# Changing a nanobody against a bacterial DNA polymerase beta domain protein region

The target, a DNA polymerase beta domain protein region from bacteria: MNIKVSHAIHKKELLLQYQEQKQKERQLQETALQEAQRLALMLVEQFGIERVYLVGPLAYNKFTAGMKLELALEGIPTGTYASALGYLKQSSTFELDLIDLQQADTWTKLALKEKGKLLAKK

The starting nanobody, numbered sequentially rather than by an antibody scheme: QVQLVESGGGLVQAGGSLRLSCAASGRTISDYNMGWFRQAQGKEREFVATITAPGGRTYYTNSVKGRFTISRDDATNTVYLQMNSLKPEDTAIYYCAATREWSLSGYSYPNWYDYWGQGTQVTVSS

A model of the two together, with the target as the first chain:
């Protein structure tokens, strides 16, 4: 095999591996977004939560394998938080961070206002 | 755009201390979450510490808790990492990183940060 042809074959193989990895990352982000939307609707419809926001890496297209879905919850009905959290963690294969906005500090509320994405509301 | 330049690295004996500085330019860092990462030879870049803006909340990887302290001085546009009780395992290139984005747990991932310095070498001899 010619040395120039061998180097070209290796270069093409590396490019294909890179493209496959990027496709997997896009598919992961799309799957995670669909799951976040599903969970947000569940929180509003089944648990009466007033608003659900997507925050964190997924909200900024920075989500990769091993990261958690981060949802911020506004207007949690009295007595429903623990059951909603438990149900969501059982119903999703993604790890979750759920932020109760009523108990969040000022910095977290400001960051959400700046960059959070509304997924669902009553 | 933010430019970050680390300094303060060097050779130090185990048990010693170093203070790393990260000087920022281009924009003030008062709105930025700042982090330190390190990369030992042959390993992936790993999270060391972060300090939020505003509020100044700090988060550390377990292996450095109680030994390292991250701090910020918004007036001088600088972030520090005070490293005490250094161990040979702390040997690495240390990188400063910055982002305006908020995350509960994403601060530990390199992909979360938008701006990076060139790194400074820390070598801890036994």
């Amino acid at each position: 095999m010619n040395i120039k042809v061998s180097h070209a074959i290796h270069k093409k193989e590396l490019l294909l591996q890179y493209q496959e990895q990027k496709q997997k990352e896009r598919q992961l982000q799309e799957t995670a977004l669909q799951e976040a939307q599903r969970l947000a609707l569940m929180l509003v419809e089944q648990f009466g939560i007033e608003r659900v926001y997507l925050v964190g890496p997924l909200a900024y297209n920075k989500f990769t394998a091993g990261m958690k879905l981060e949802l911020a919850l506004e207007g949690i009905p009295t007595g429903t938080y623990a059951s909603a959290l438990g149900y969501l963690k059982q119903s999703s294969t993604f790890e979750l961070d759920l932020i109760d906005l009523q108990q969040a500090d000022t910095w977290t509320k400001l960051a959400l206002k700046e960059k959070g994405k509304l997924l669902a509301k009553k | 755009q933010v430019q970050l330049v680390e300094s303060g690295g060097g050779l130090v004996q185990a048990g010693g201390s170093l203070r790393l500085s990260c000087a920022a330019s281009g924009r003030t860092i008062s709105d930025y979450n700042m982090g330190w990462f390190r990369q030992a030879q042959g390993k992936e870049r790993e999270f060391v510490a972060t300090i939020t803006a505003p509020g100044g909340r700090t988060y550390y990887t377990n292996s450095v808790k109680g030994r390292f302290t991250i701090s910020r001085d918004d007036a001088t546009n600088t972030v520090y990492l005070q490293m005490n009780s250094l161990k040979p395992e702390d040997t690495a290139i240390y990188y400063c990183a910055a982002t305006r984005e908020w995350s509960l747990s994403g601060y530990s991932y390199p992909n979360w940060y938008d701006y990076w310095g060139q790194g400074t070498q820390v070598t801890v001899s036994s």

All structures and outcomes here come from computed predictions, not from measurements of binding.

## Trial 1: G55→D

With G55→D in CDR2, computed binding goes up. The glycine only grazes target W107, while the aspartate lies near target D105, a pairing of like charges that would normally be unfavorable. Elsewhere, binder Y109 and N111 gain contact with target G66 and T64, and binder W102 loses target A111. The local contacts do not explain the gain. D55 is carried forward.

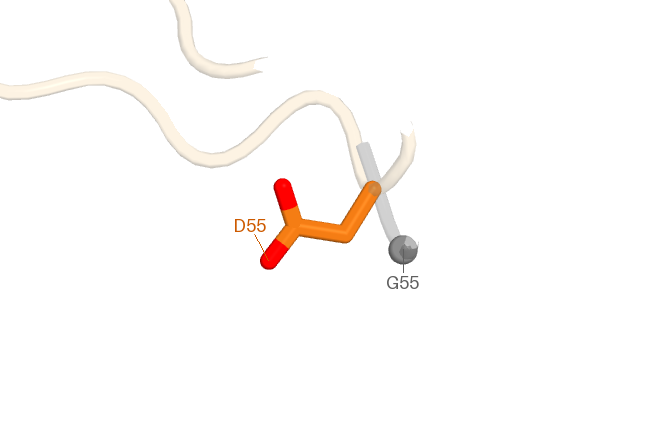
G55→D, with no target residue near enough to draw; close-ups show the old side chain in gray, the new one in orange and target residues in blue. Throughout, dashed lines are the polar contacts of just the one model drawn; the discussion ignores those that don't recur across predictions.

## Trial 2: S103→R

The CDR3 change S103→R is far inferior by the score to the best design so far. Serine hydrogen-bonds to target E70, whereas the arginine variant cannot be placed reliably on the target. A positive charge might seem a good partner for glutamate, but this site probably has room only for a short side chain. S103 stays.

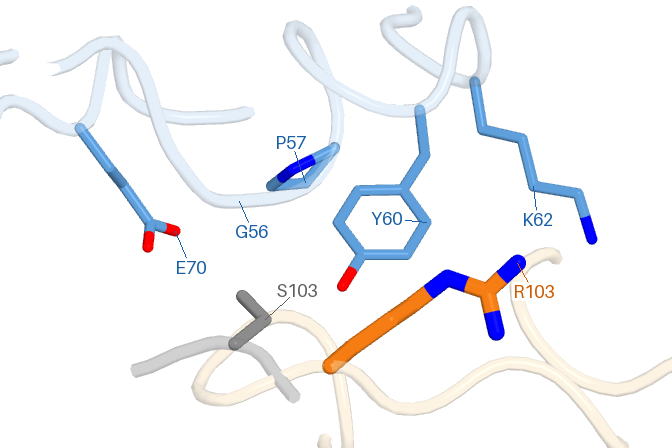
S103→R with target G56, P57, Y60, K62 and E70.

## Trial 3: P54→Y

Changing P54 in CDR2 to tyrosine leaves the score about level. Both residues rest against target W107, so the larger ring finds no new partner. Binder S105 also loses its hydrogen bond to target D97, and binder Y109 its packing against target G66. Proline is retained.

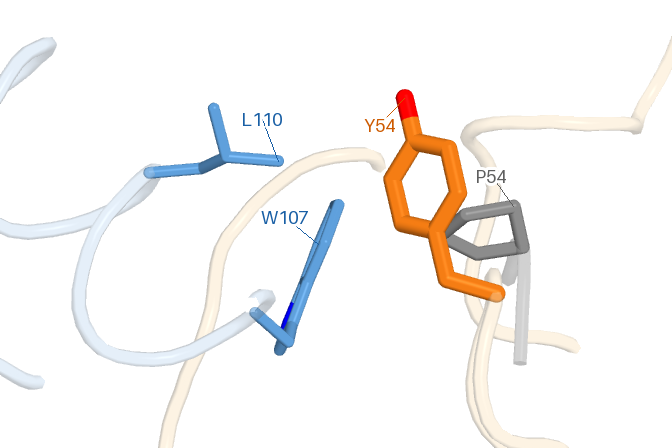
P54→Y with target W107 and L110.

## Trial 4: Y109→D

Computed binding drops sharply with Y109→D in CDR3. Tyrosine lies against target G66 and M67 and hydrogen-bonds to the G66 backbone. With aspartate, no dependable complex is predicted. A short, charged side chain seems a poor substitute for a ring that covers this target loop, and Y109 remains.

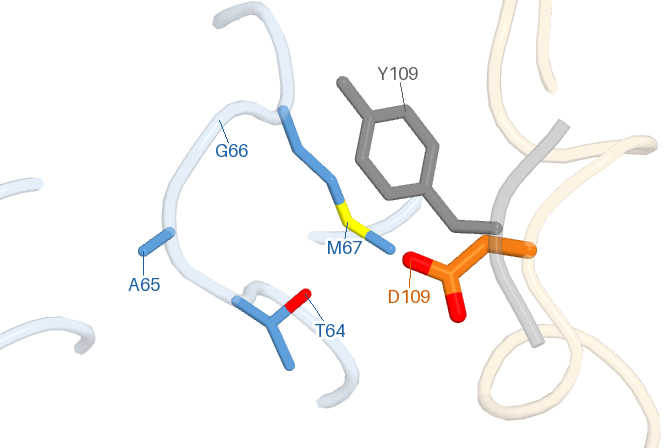
Y109→D with target T64, A65, G66 and M67.

## Trial 5: Y109→A

Y109→A is also far inferior by the score, and the binder's placement is again uncertain. Alanine removes the ring and hydroxyl without adding charge. This suggests that losing tyrosine's contacts with target G66 and M67 is costly in itself. The change is discarded.

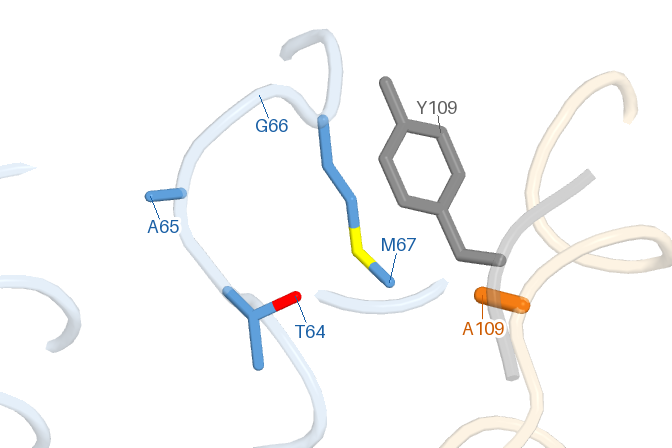
Y109→A beside the target loop from T64 to M67.

## Trial 6: E101→D

Shortening E101 in CDR3 to aspartate raises computed binding. Both acids sit against target Y60 and form a salt bridge with target K62, so the contacts alone do not account for the difference. The shorter chain may hold the same charge pair with less flexibility to give up. D101 joins D55 in the best design so far.

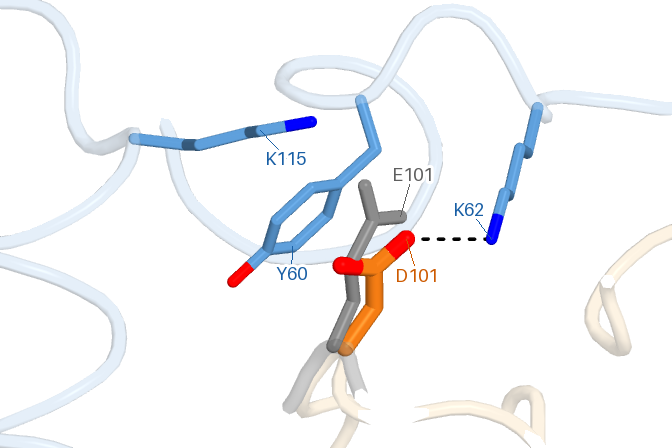
E101→D with target Y60, K62 and K115.

## Trial 7: W102→I

W102→I in CDR3 brings a large fall in computed binding. In the best design so far, tryptophan spans target I99, T108 and A111. Isoleucine keeps A111 and touches target W107 but gives up I99 and T108, while binder L104 loses contact with target D97. Being hydrophobic is apparently not enough here: the patch seems to need the breadth of the indole ring. W102 is kept.

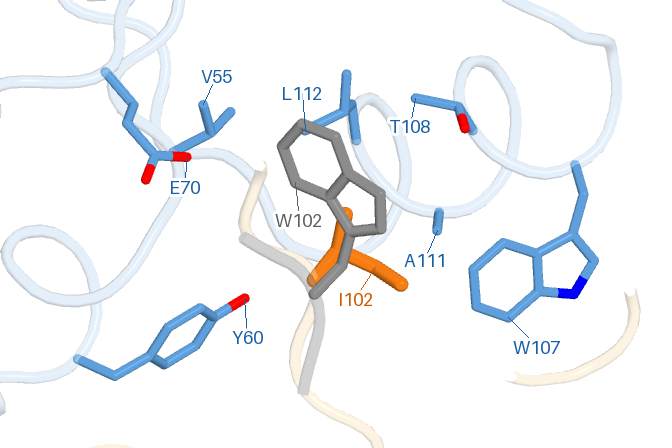
W102→I among target V55, Y60, E70, W107, T108, A111 and L112.

## Trial 8: N33→Y

The score is essentially unmoved by N33→Y in CDR1. Neither asparagine nor tyrosine makes a lasting contact with the target, so the added aromatic surface appears to go unused. The design keeps N33.

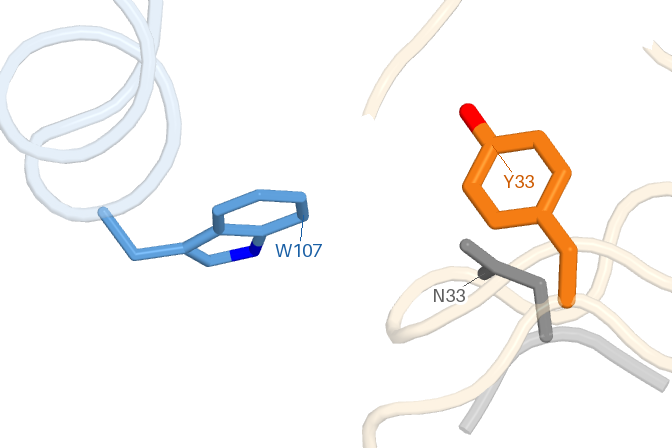
N33→Y with target W107.

## Trial 9: Y109→I

With Y109→I, the design is far inferior by the score and has no reliably predicted binding position. Isoleucine offers hydrophobic bulk, but it is branched rather than flat, and its side chain cannot hydrogen-bond to the backbone of target G66. That loop probably favors tyrosine's particular shape and polar tip, and tyrosine stays.

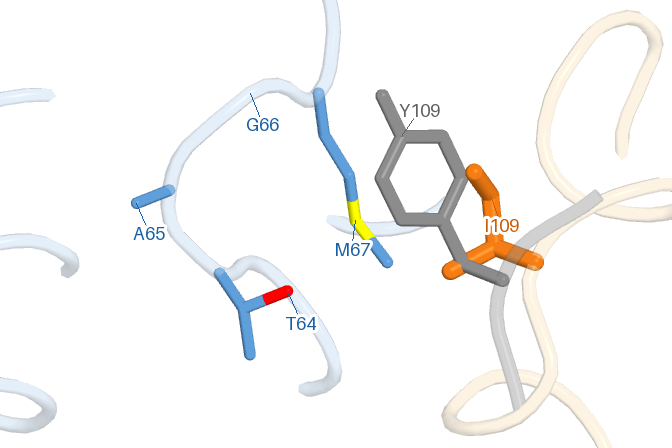
Y109→I next to target T64, A65, G66 and M67.

## Trial 10: D101→I

Computed binding goes down steeply with D101→I. Aspartate touches target Y60 and pairs with target K62, while the isoleucine variant yields no trustworthy complex. Since both acids tried here form the salt bridge, the negative charge is probably what isoleucine lacks. D101 is retained.

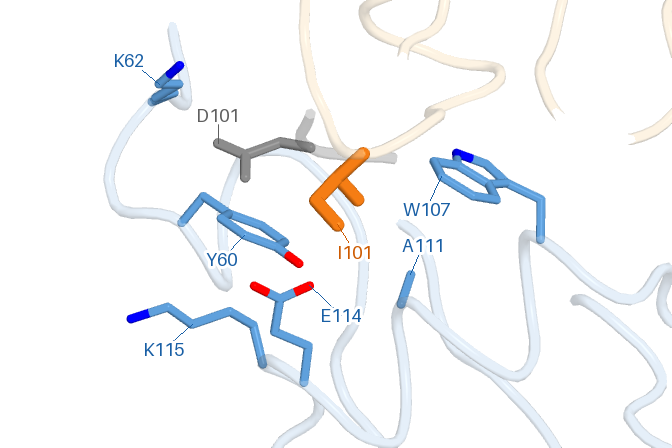
D101→I with target Y60, K62, W107, A111, E114 and K115.

## Trial 11: G106→H

G106→H in CDR3 proves far inferior by the score. Glycine only brushes target P57 and E70. Histidine presses against target P57, M67, K68 and E70, and hydrogen-bonds to E70 and the K68 backbone. However, binder S103 loses contact with target P57, and binder Y109 its packing against target G66. The new ring may crowd its neighbors, or the loop may need glycine's backbone freedom. Added contacts need not mean a better fit, and G106 stays.

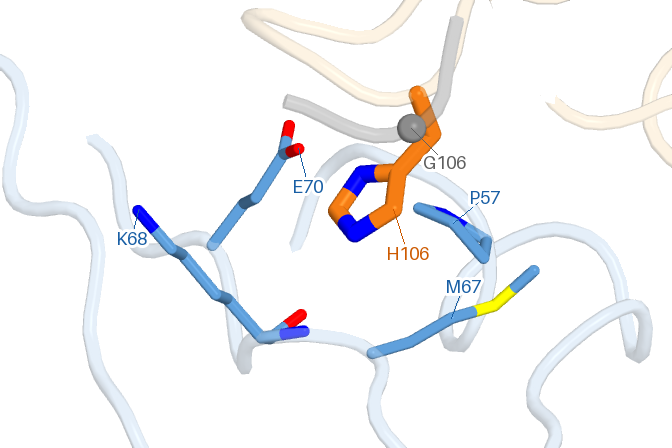
G106→H with target P57, M67, K68 and E70.

## Trial 12: S103→K

Lysine in place of S103 lowers computed binding greatly. Serine now touches target P57 as well as hydrogen-bonding to target E70, and with lysine the arrangement of the complex is uncertain. Together with the arginine result, this suggests that a long, positive side chain does not suit the site despite the nearby acid. Serine remains.

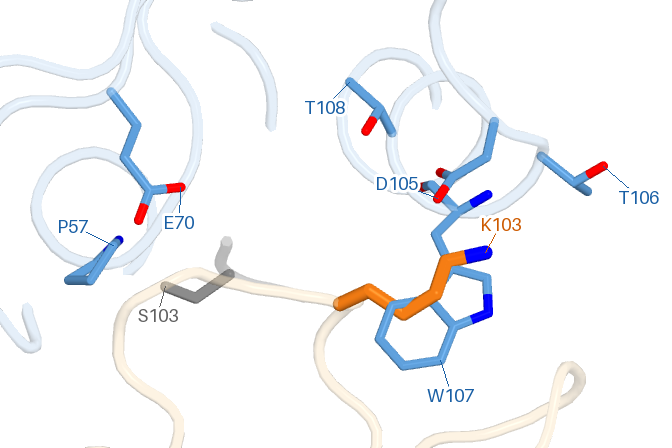
S103→K laid onto the earlier design's pose, with target P57, E70, D105, T106, W107 and T108.

## Trial 13: W112→F

W112→F in CDR3 is superior by the score. Tryptophan contacts target G56, P57, Y60 and K62. Phenylalanine keeps P57 and K62, including the backbone hydrogen bond to K62, but lets go of G56 and Y60. The lost contacts do not explain a gain, though the smaller ring may settle more easily. F112 is carried forward with D55 and D101.

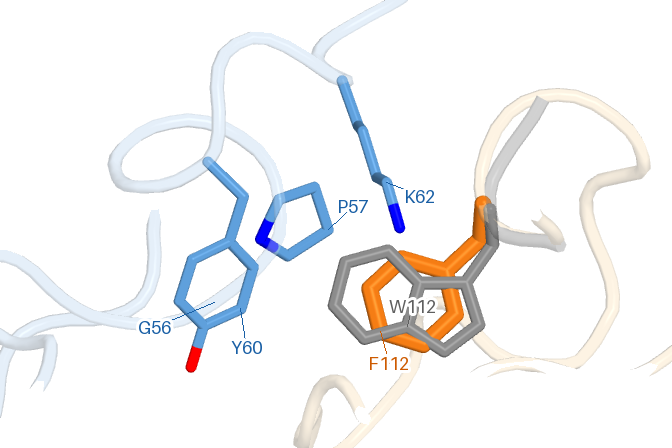
W112→F with target G56, P57, Y60 and K62.

## Trial 14: L104→V

L104→V in CDR3 makes little difference to computed binding. Leucine rests against target D97, and valine against target E70, D97 and I99. Both hydrogen-bond to E70 through the backbone, which may be why either side chain serves. Leucine is kept.

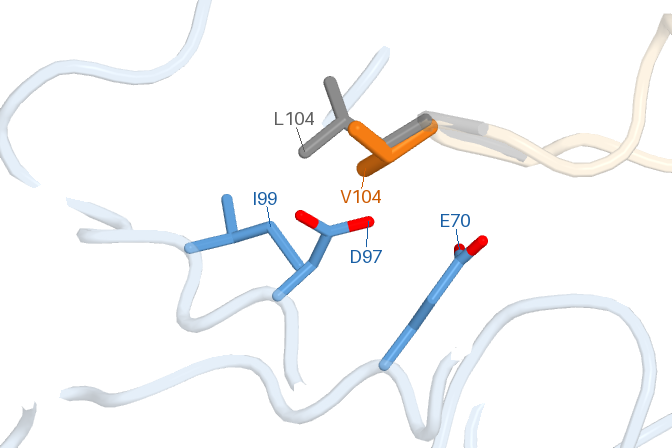
L104→V with target E70, D97 and I99.

## Trial 15: T99→L

After T99→L in CDR3, the design is far inferior by the score. In the best design so far, threonine hydrogen-bonds to target K62, and the leucine variant finds no convincing position on the target. Leucine lacks the hydroxyl and is bulkier, either of which could disturb the binder residues gathered around that lysine. T99 stays.

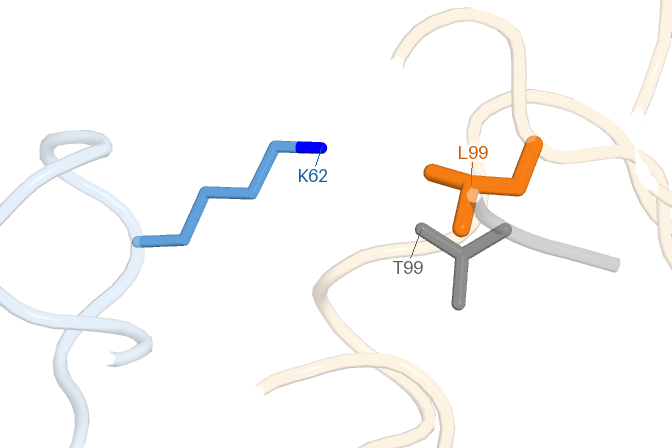
T99→L with target K62.

## Trial 16: Y109→S

Computed binding goes down with Y109→S. Serine merely skims target M67, without tyrosine's packing and hydrogen bond at target G66, and binder S103 loses contact with target P57. A hydroxyl on so short a side chain apparently cannot do the same job. The change is not kept.

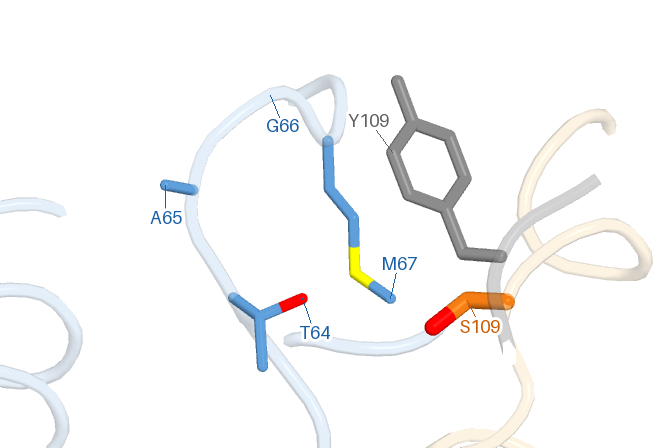
Y109→S with target T64, A65, G66 and M67.

## Trial 17: D55→E

D55→E scores about the same as the best design so far. Aspartate has no persistent target contact at this stage, while the longer glutamate comes near the like charge of target D105. Neither acid has a favorable partner, and any repulsion seems to matter little. D55 remains.

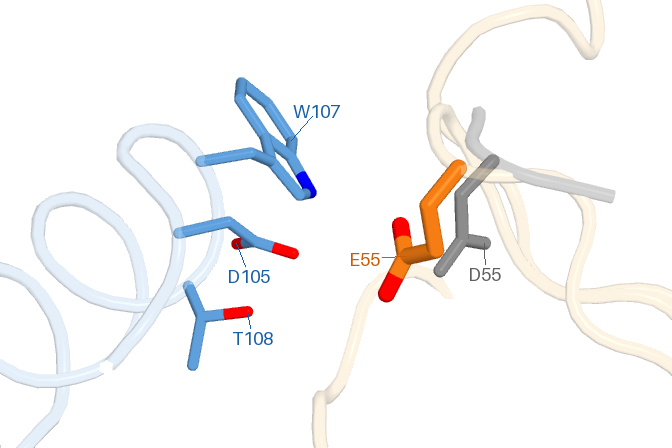
D55→E with target D105, W107 and T108.

## Trial 18: Y109→D

In a design that now carries D101 and F112, Y109→D is again far inferior by the score. This time aspartate is modelled hydrogen-bonding to target T64 and touching target M67. Tyrosine's contacts with target G66 vanish, as do those of binder S103 with target P57 and binder N111 with target T64. The new hydrogen bond appears not to repay these losses, so Y109 is retained.

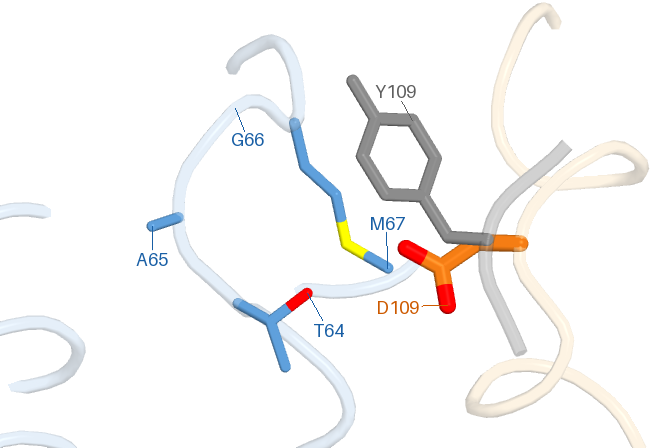
Y109→D in the F112 design, with target T64, A65, G66 and M67.

## The resulting design

The best design overall combines G55→D, E101→D and W112→F. It is far superior to the start by the score, and its interface is predicted with moderate confidence.

Its sequence is: QVQLVESGGGLVQAGGSLRLSCAASGRTISDYNMGWFRQAQGKEREFVATITAPDGRTYYTNSVKGRFTISRDDATNTVYLQMNSLKPEDTAIYYCAATRDWSLSGYSYPNFYDYWGQGTQVTVSS

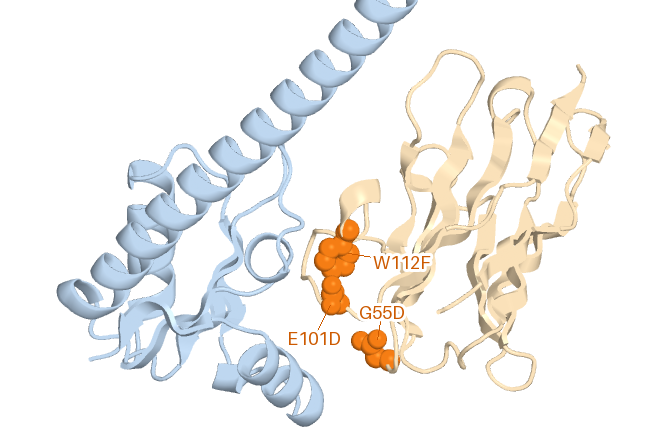
The final complex, with the target in pale blue, the binder in pale orange and side chains that differ from the start as orange spheres.

## What this target wants from a binder

The predictions favor an interface carried by CDR3. Around target K62, they favor a small hydrogen-bonding residue at binder position 99 and an acid at 101, preferably aspartate. Binder D114 also pairs with this lysine, and N111 bonds to its backbone, though neither was varied. At 112, phenylalanine is preferred to tryptophan against target P57 and K62.

Binder W102 supplies a broad ring over target I99, T108 and L112. Binder Y109 covers target G66 and M67 and bonds to the loop's backbone, and every replacement tried lowers computed binding.

Near target E70 and D97, the predictions favor small polar contacts: binder S103, the backbone of 104 and the untested S105, with glycine at 106. Position 104 accepts leucine or valine. Outside CDR3, the changes tried at 33 and 54 matter little, while aspartate at 55 beats glycine for unclear reasons and glutamate does about as well.

The predictions argue against long, positive side chains at 103, a bulky ring at 106, aliphatic replacements at 99 and 101, and loss of the aromatic rings at 102 and 109.